# Side-chain swaps in a minibinder against an Algihabitans response regulator

Target, a response regulator from Algihabitans: MARILLIDDDDALREVLRLQLQRANHEVKEASDGRQVLEDPVAWIDWADLVITDLFMPERDGIETLCGLKQNCADLPIIVMSGGGRVQDVEDFLGYATQLGATQALQKPFSRAQLLSAVELALRDRPMRQAAVC

Starting minibinder: SKARERRIRQLLKAIRYNKRGIYFLQKQLKKNRHSSGKIRKRLERQLNIAKKSAKKNLRELIKVKNQ

Predicted complex (target, then binder):
């Protein structure tokens, strides 16, 4: 069980992902944009064991969110999601996100199994409930 | 340093504008799926320019943060 902060401006996708994570026995908090999270780190970032964020929220910046999360908590595992456009462009942007500190990357569309595998891998590389950095 | 932080903020702002441009152009291409080839080719050129600018700014951001 992990506390997962899920950030995605796509309400329908975010609901599907929340249900899949809850069915896998994770506790989920949702946000529709990263600004909400970065303006109140105690309520959002300190609570989370893991963040899953959409990288391409064009009206709300996923890169800015990633950088802000790492600045607030360097050891927080972060999974970035990206899709749309050409495959090579998506791969390039996911690669940049990894260099900026993302722990795992998911290219949309992805299966429930791919989601849960990424969560497991991200949590494996970080001690559970690491609150001291945040 | 304050200079590094200011540069990072400038780059993040530029990337945000690049991504807004990409989003707008992608929506325009979808809206113009059945428009003339001239219109679609112009939108595709503009989209490619915005993507290249975003990638350039992202590479620079990575460089600055690794200093």
């Amino acid at each position: 069980m992990a506390r997962i902060l899920l950030i995605d401006d796509d309400d329908a996708l975010r609901e599907v992902l929340r249900l899949q994570l809850q069915r896998a026995n994770h506790e989920v908090k949702e946000a529709s944009d990263g600004r909400q999270v970065l303006e109140d780190p105690v309520a959002w970032i300190d609570w989370a064991d893991l963040v899953i964020t959409d990288l391409f929220m064009p009206e709300r910046d996923g890169i800015e969110t990633l950088c802000g999360l790492k600045q607030n908590c360097a050891d927080l595992p972060i999974i970035v999601m990206s899709g749309g456009g050409r495959v090579q462009d998506v791969e390039d942007f996911l690669g940049y996100a990894t260099q900026l500190g993302a722990t795992q990357a998911l290219q949309k569309p992805f299966s429930r199994a791919q989601l849960l595998s990424a969560v497991e891998l991200a949590l494996r590389d970080r001690p559970m409930r690491q609150a001291a950095v945040c | 340093s304050k200079a590094r932080e200011r540069r990072i903020r400038q780059l993040l702002k530029a990337i945000r504008y690049n991504k807004r441009g990409i989003y707008f152009l992608q929506k325009q291409l979808k809206k113009n799926r059945h428009s003339s080839g001239k219109i679609r080719k112009r939108l595709e050129r503009q989209l490619n320019i915005a993507k290249k600018s975003a990638k350039k700014n992202l590479r620079e951001l990575i460089k600055v943060k690794n200093q």

All structures and binding effects described here come from computation, not experiment.

## K51Y and A54L

With K51Y and A54L in helix 2, the first candidate is expected to be a stronger binder than the starting design. Binder K51 forms a salt bridge with target D89 but sits near the like-charged R86. Tyrosine removes that charge and rests against target R86, D89 and F93, while L54 offers F93 more nonpolar surface than alanine. Either change could help. Both carry forward into the reference, the best design so far.

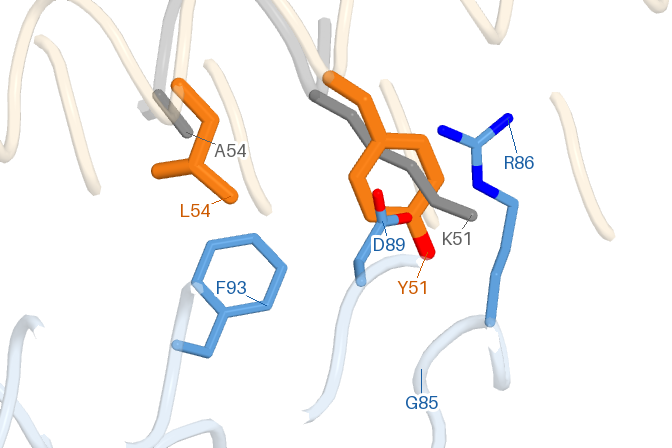
K51Y and A54L near target R86, D89 and F93, with old side chains gray, new ones orange and target residues blue. Dashes in these pictures mark polar contacts in a single prediction; only those that persist from model to model count as bonds in the text.

## K55I and K65R

K55I with K65R is expected to give a much weaker binder. No reliable pose emerges. In the reference, binder K55 lies along target F93 and Y96 and forms salt bridges with D89 and D92, which isoleucine cannot do. K65, beside target C67 and L100, changes too, so the cause is uncertain.

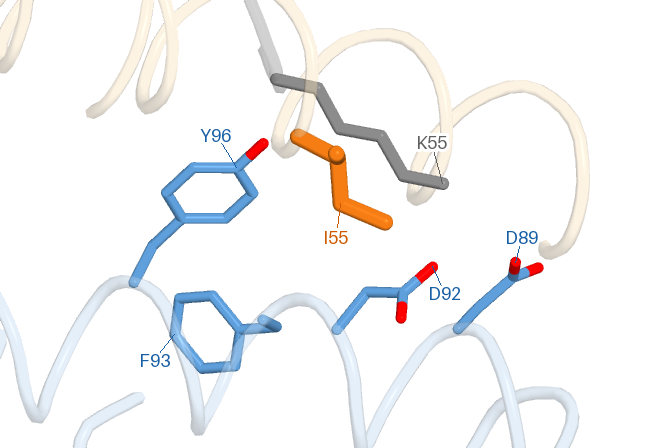
K55I beside target D89, D92, F93 and Y96.

## R16L and I62T

A much weaker binder is expected from R16L and I62T. The pose shifts: binder position 16 in helix 1 leaves its salt bridge with target E64 for a hydrophobic patch of I63, F93, Y96, A97 and L100. Binder T62 keeps no steady hold, whereas isoleucine touches target Y96, Q99 and L100.

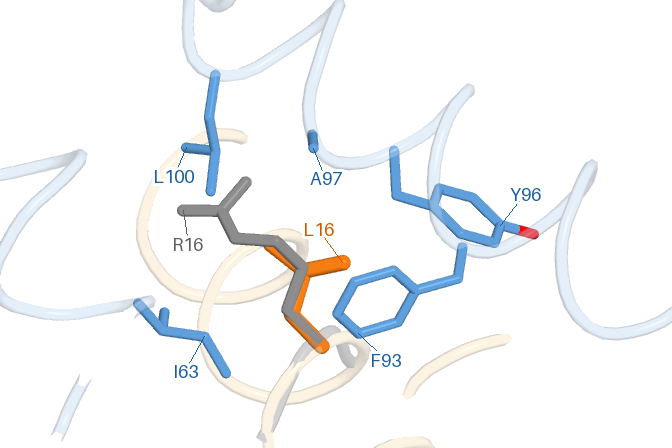
R16L with target I63, F93, Y96, A97 and L100, the old binder laid onto the new pose.

## R59H and I62D

The candidate carrying R59H and I62D is expected to be a far weaker binder. Its placement is uncertain. Histidine may not reproduce binder R59's hydrogen bond to target Y96, and aspartate brings charge to a largely nonpolar site by L100.

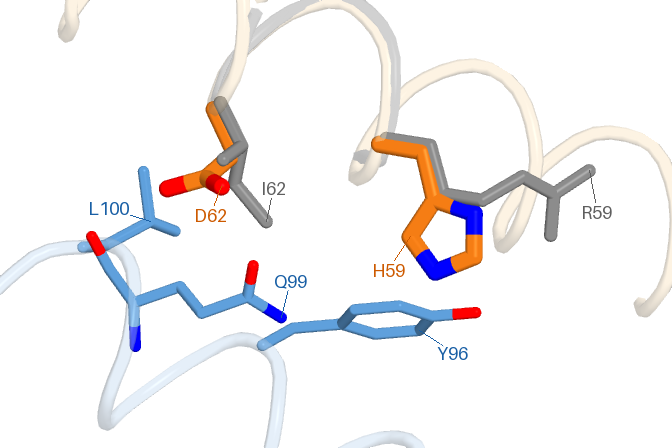
I62D and R59H near target Y96, Q99 and L100, the variant laid onto the earlier pose.

## Y51F and L54W

Swapping in Y51F and L54W is expected to make a much weaker binder. Both binder rings touch target F93, but F51 lacks tyrosine's contacts with R86 and D89. Binder R16 also approaches the like-charged target R60. Tryptophan gains no new partner and may be too bulky here.

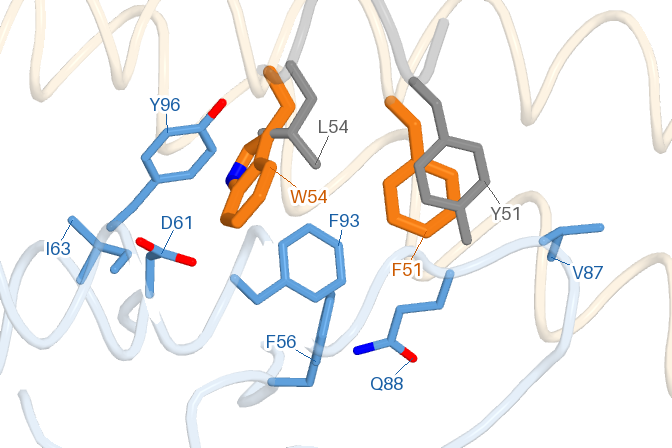
Y51F and L54W near target F56, I63, V87, F93 and Y96.

## I15E and I62L

I15E plus I62L is expected to yield a far weaker binder. The complex cannot be modelled with confidence. Glutamate puts charge where binder I15 grazes the hydrophobic target I63, while leucine alters the branching at binder position 62. Either could be responsible.

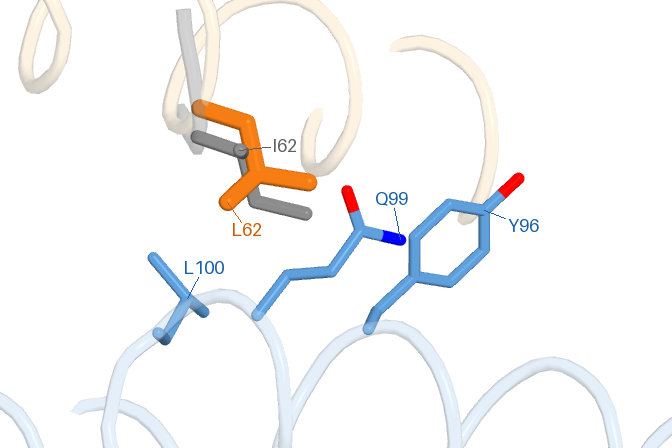
I62L beside target Y96, Q99 and L100.

## L12Q and K55R

With L12Q and K55R, a much weaker binder is expected. No dependable pose is found, although arginine preserves the charge facing target D89 and D92. Its broader tip may fit poorly, or the binder may miss L12, which lies against target E64.

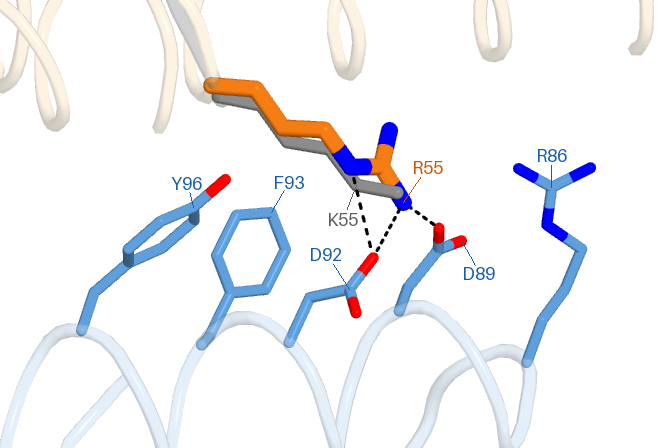
K55R beside target D89, D92, F93 and Y96.

## L12K and Q26M

The helix 1 swaps L12K and Q26M are expected to produce a far weaker binder. Binder K12 could in principle pair with target E64, yet no convincing complex forms. Binder Q26 only brushes target G84, so suspicion leans toward the loss of leucine.

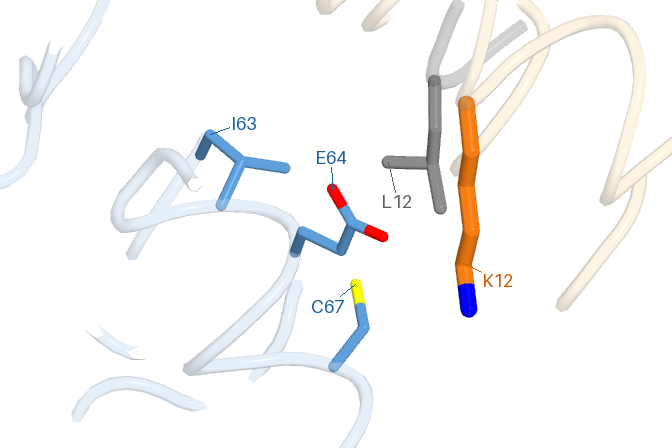
L12K near target I63, E64 and C67.

## Y51K and I62M

Combining Y51K with I62M is expected to give a much weaker binder. The pose is again unreliable. Lysine restores positive charge near target R86, but the starting design tolerates that, which hints that flexible methionine substitutes poorly for binder I62.

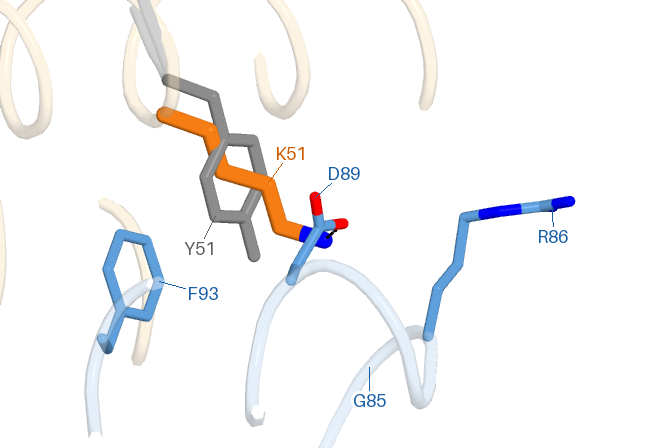
Y51K near target G85, R86, D89 and F93.

## R16Q and I62V

The R16Q and I62V candidate is expected to be a far weaker binder. Binder Q16 touches target D61 and gives up the salt bridge to E64. The shorter V62 still meets target Q99 and L100 but no longer reaches Y96, and binder K65 slips off L100. Both helices lose contacts.

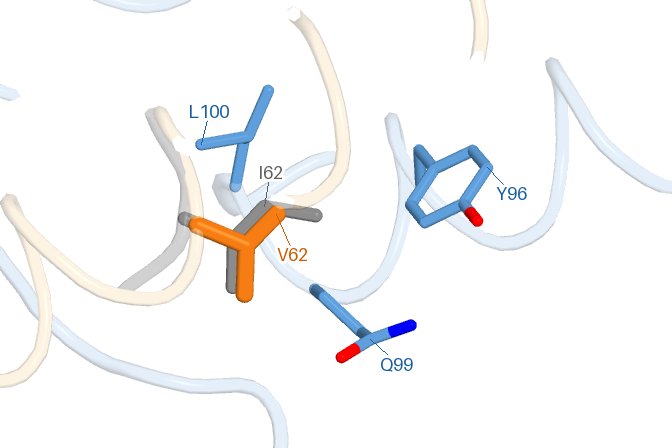
I62V beside target Y96, Q99 and L100.

## K19M and K65V

K19M together with K65V is expected to make a much stronger binder. In the reference, binder K19 touches only target F56, whereas methionine nestles among L55, F56, D61 and I63. An uncharged, flexible chain plausibly suits this mostly hydrophobic recess. Binder V65 keeps target L100 while leaving C67, and binder R20 gains a salt bridge to target E59, though contacts with R86 disappear. This candidate becomes the reference.

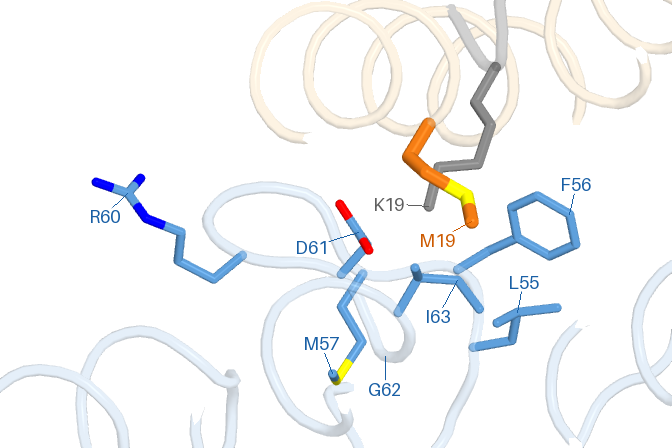
K19M among target L55, F56, D61 and I63.

## M19K and R59Q

A weaker binder is expected with M19K and R59Q. Binder K19 makes a salt bridge with target D61 and a hydrogen bond to the L55 backbone, but loses I63. The binder's R20 and I22 also let go of target E59 and F56, respectively. Since Q59 preserves arginine's contacts with target Y96, position 19 is the likelier cause, suggesting that nonpolar burial is worth more there than charge pairing.

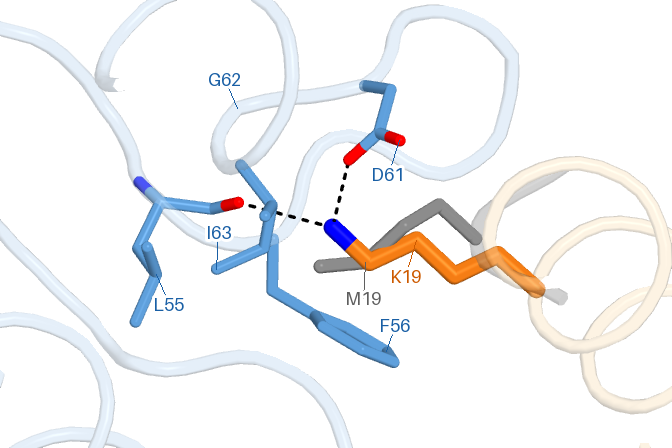
M19K among target L55, F56, D61 and I63.

## R20Y and L54Y

R20Y and L54Y are expected to give a much weaker binder. Binder Y20 merely skims target P58 and E59, without arginine's salt bridge. Y54 meets target F56 and F93 as leucine does, but binder M19 loses target I63 and binder I22 loses F56. The larger ring may displace helix 1.

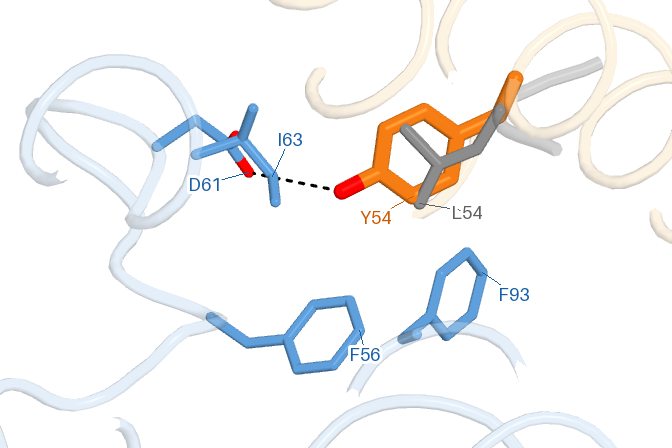
L54Y near target F56, D61, I63 and F93.

## Q26R and Y51I

The candidate with Q26R and Y51I is expected to be a stronger binder. Binder R26 extends glutamine's faint contact with target F56 and G83 to G84 and G85. Binder I51 keeps target F93 and drops D89. These contacts do not clearly explain the gain. Both swaps enter the reference.

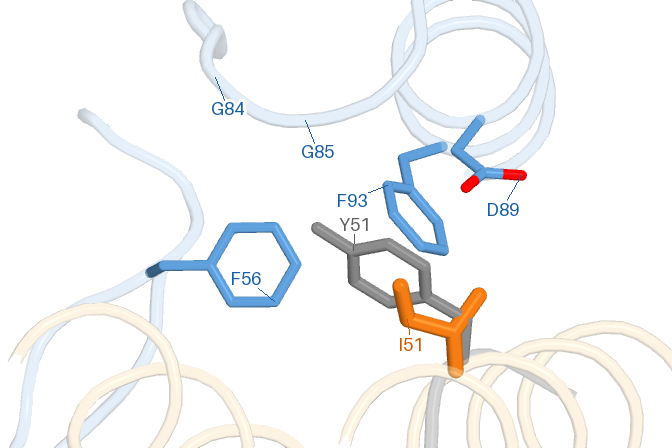
Y51I near target F56, G85, D89 and F93.

## Y23V and I62Y

Introducing Y23V and I62Y is expected to leave a far weaker binder. No trustworthy pose remains. Binder Y23 hydrogen-bonds to target D9 and covers M57 and P58, and valine lacks both the hydroxyl and the reach. Tyrosine at binder position 62 may also crowd target Y96 and L100.

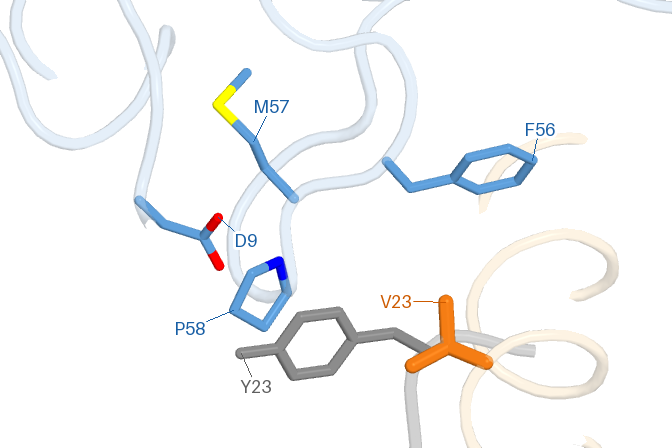
Y23V near target D9, F56, M57 and P58.

## R20Y and I51L

With R20Y and I51L, the candidate is expected to be a weaker binder. Binder position 20 loses its salt bridge to target E59 and its hydrogen bond to the P58 backbone. L51 retains target F93, though binder K55 sits less snugly against D89. The lost polar bonds seem the likelier cost.

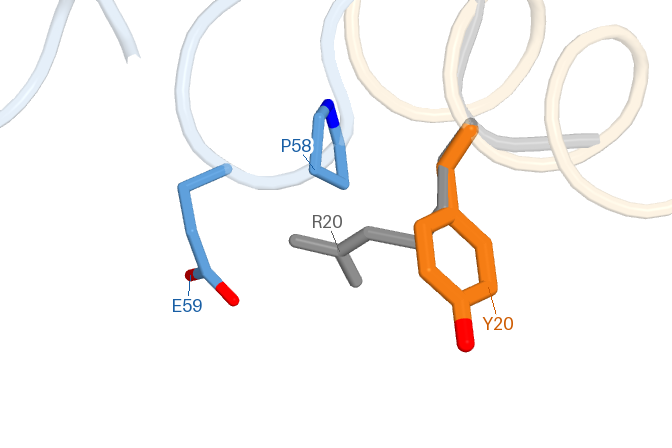
R20Y beside target P58 and E59.

## I15N and L58V

I15N paired with L58V is expected to be a weaker binder. Binder N15 trades contact with target I63 for a hydrogen bond to D61. Binder V58 keeps target Y96 but falls short of I63 and F93. The new bond apparently cannot make up for the thinner hydrophobic core.

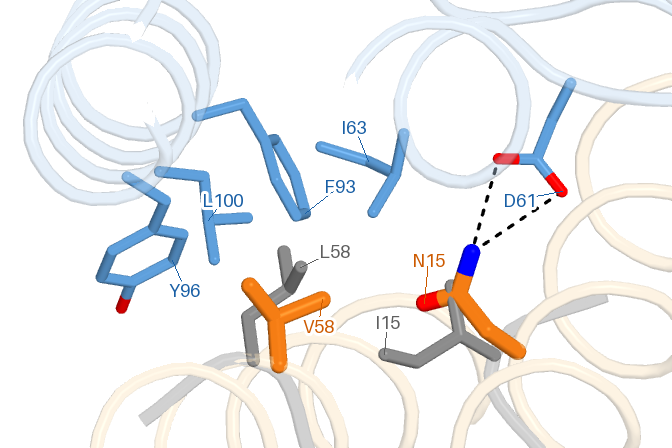
L58V and I15N near target D61, I63, F93 and Y96.

## K55E and L58F

A much weaker binder is expected from K55E and L58F. Binder F58 retains leucine's partners, target I63, F93 and Y96. E55, however, only grazes Y96 and loses the salt bridges to target D89 and D92, which probably repel it. The binder's R20 and V65 also release target E59 and L100, respectively.

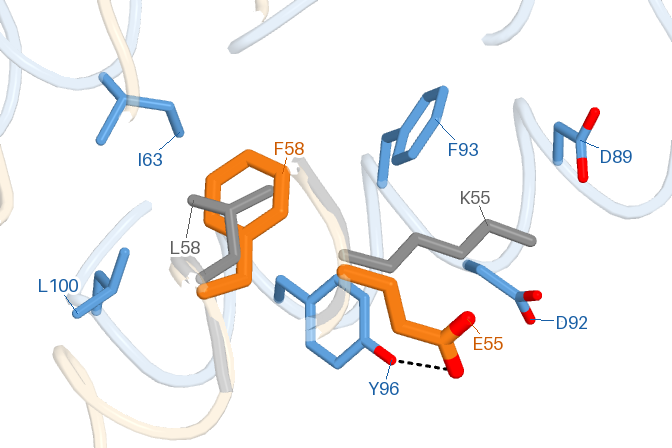
K55E and L58F near target I63, D89, D92, F93 and Y96.

## The resulting design

The best design carries K19M, Q26R, K51I, A54L and K65V. It is expected to be a much stronger binder than the start, and its interface is modelled with confidence.

Final sequence: SKARERRIRQLLKAIRYNMRGIYFLRKQLKKNRHSSGKIRKRLERQLNIAIKSLKKNLRELIKVVNQ

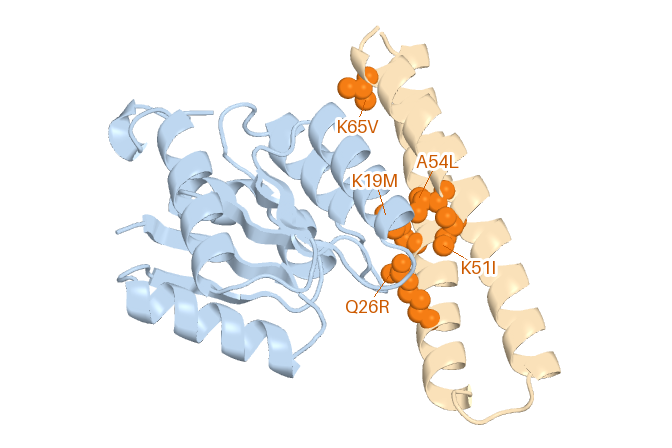
The whole final complex, with the target pale blue, the binder pale orange and side chains that differ from the start as orange spheres.

## What the target wants

The predictions favor a core of medium-sized hydrophobic side chains. Binder I15 and M19 serve the recess around target F56 and I63, while I51, L54 and L58 surround target F93. Binder L61, I62 and V65 cover target L100, and L12 rests by C67. Every candidate replacing I62 fares much worse, even with leucine or valine, although each carries a second swap.

Around that core, the predictions favor positive side chains facing the target's acids: binder R16 at E64, R20 at E59, and K55 at D89 and D92. Hydrogen bonds from binder Y23 to target D9 and binder R59 to target Y96 complete the rim.

They argue against large aromatics at binder position 54, polar or charged residues at 12, 15 and 19, a shorter chain at 58, and negative charge at 55. Because all swaps come in pairs, each single-position preference remains an inference.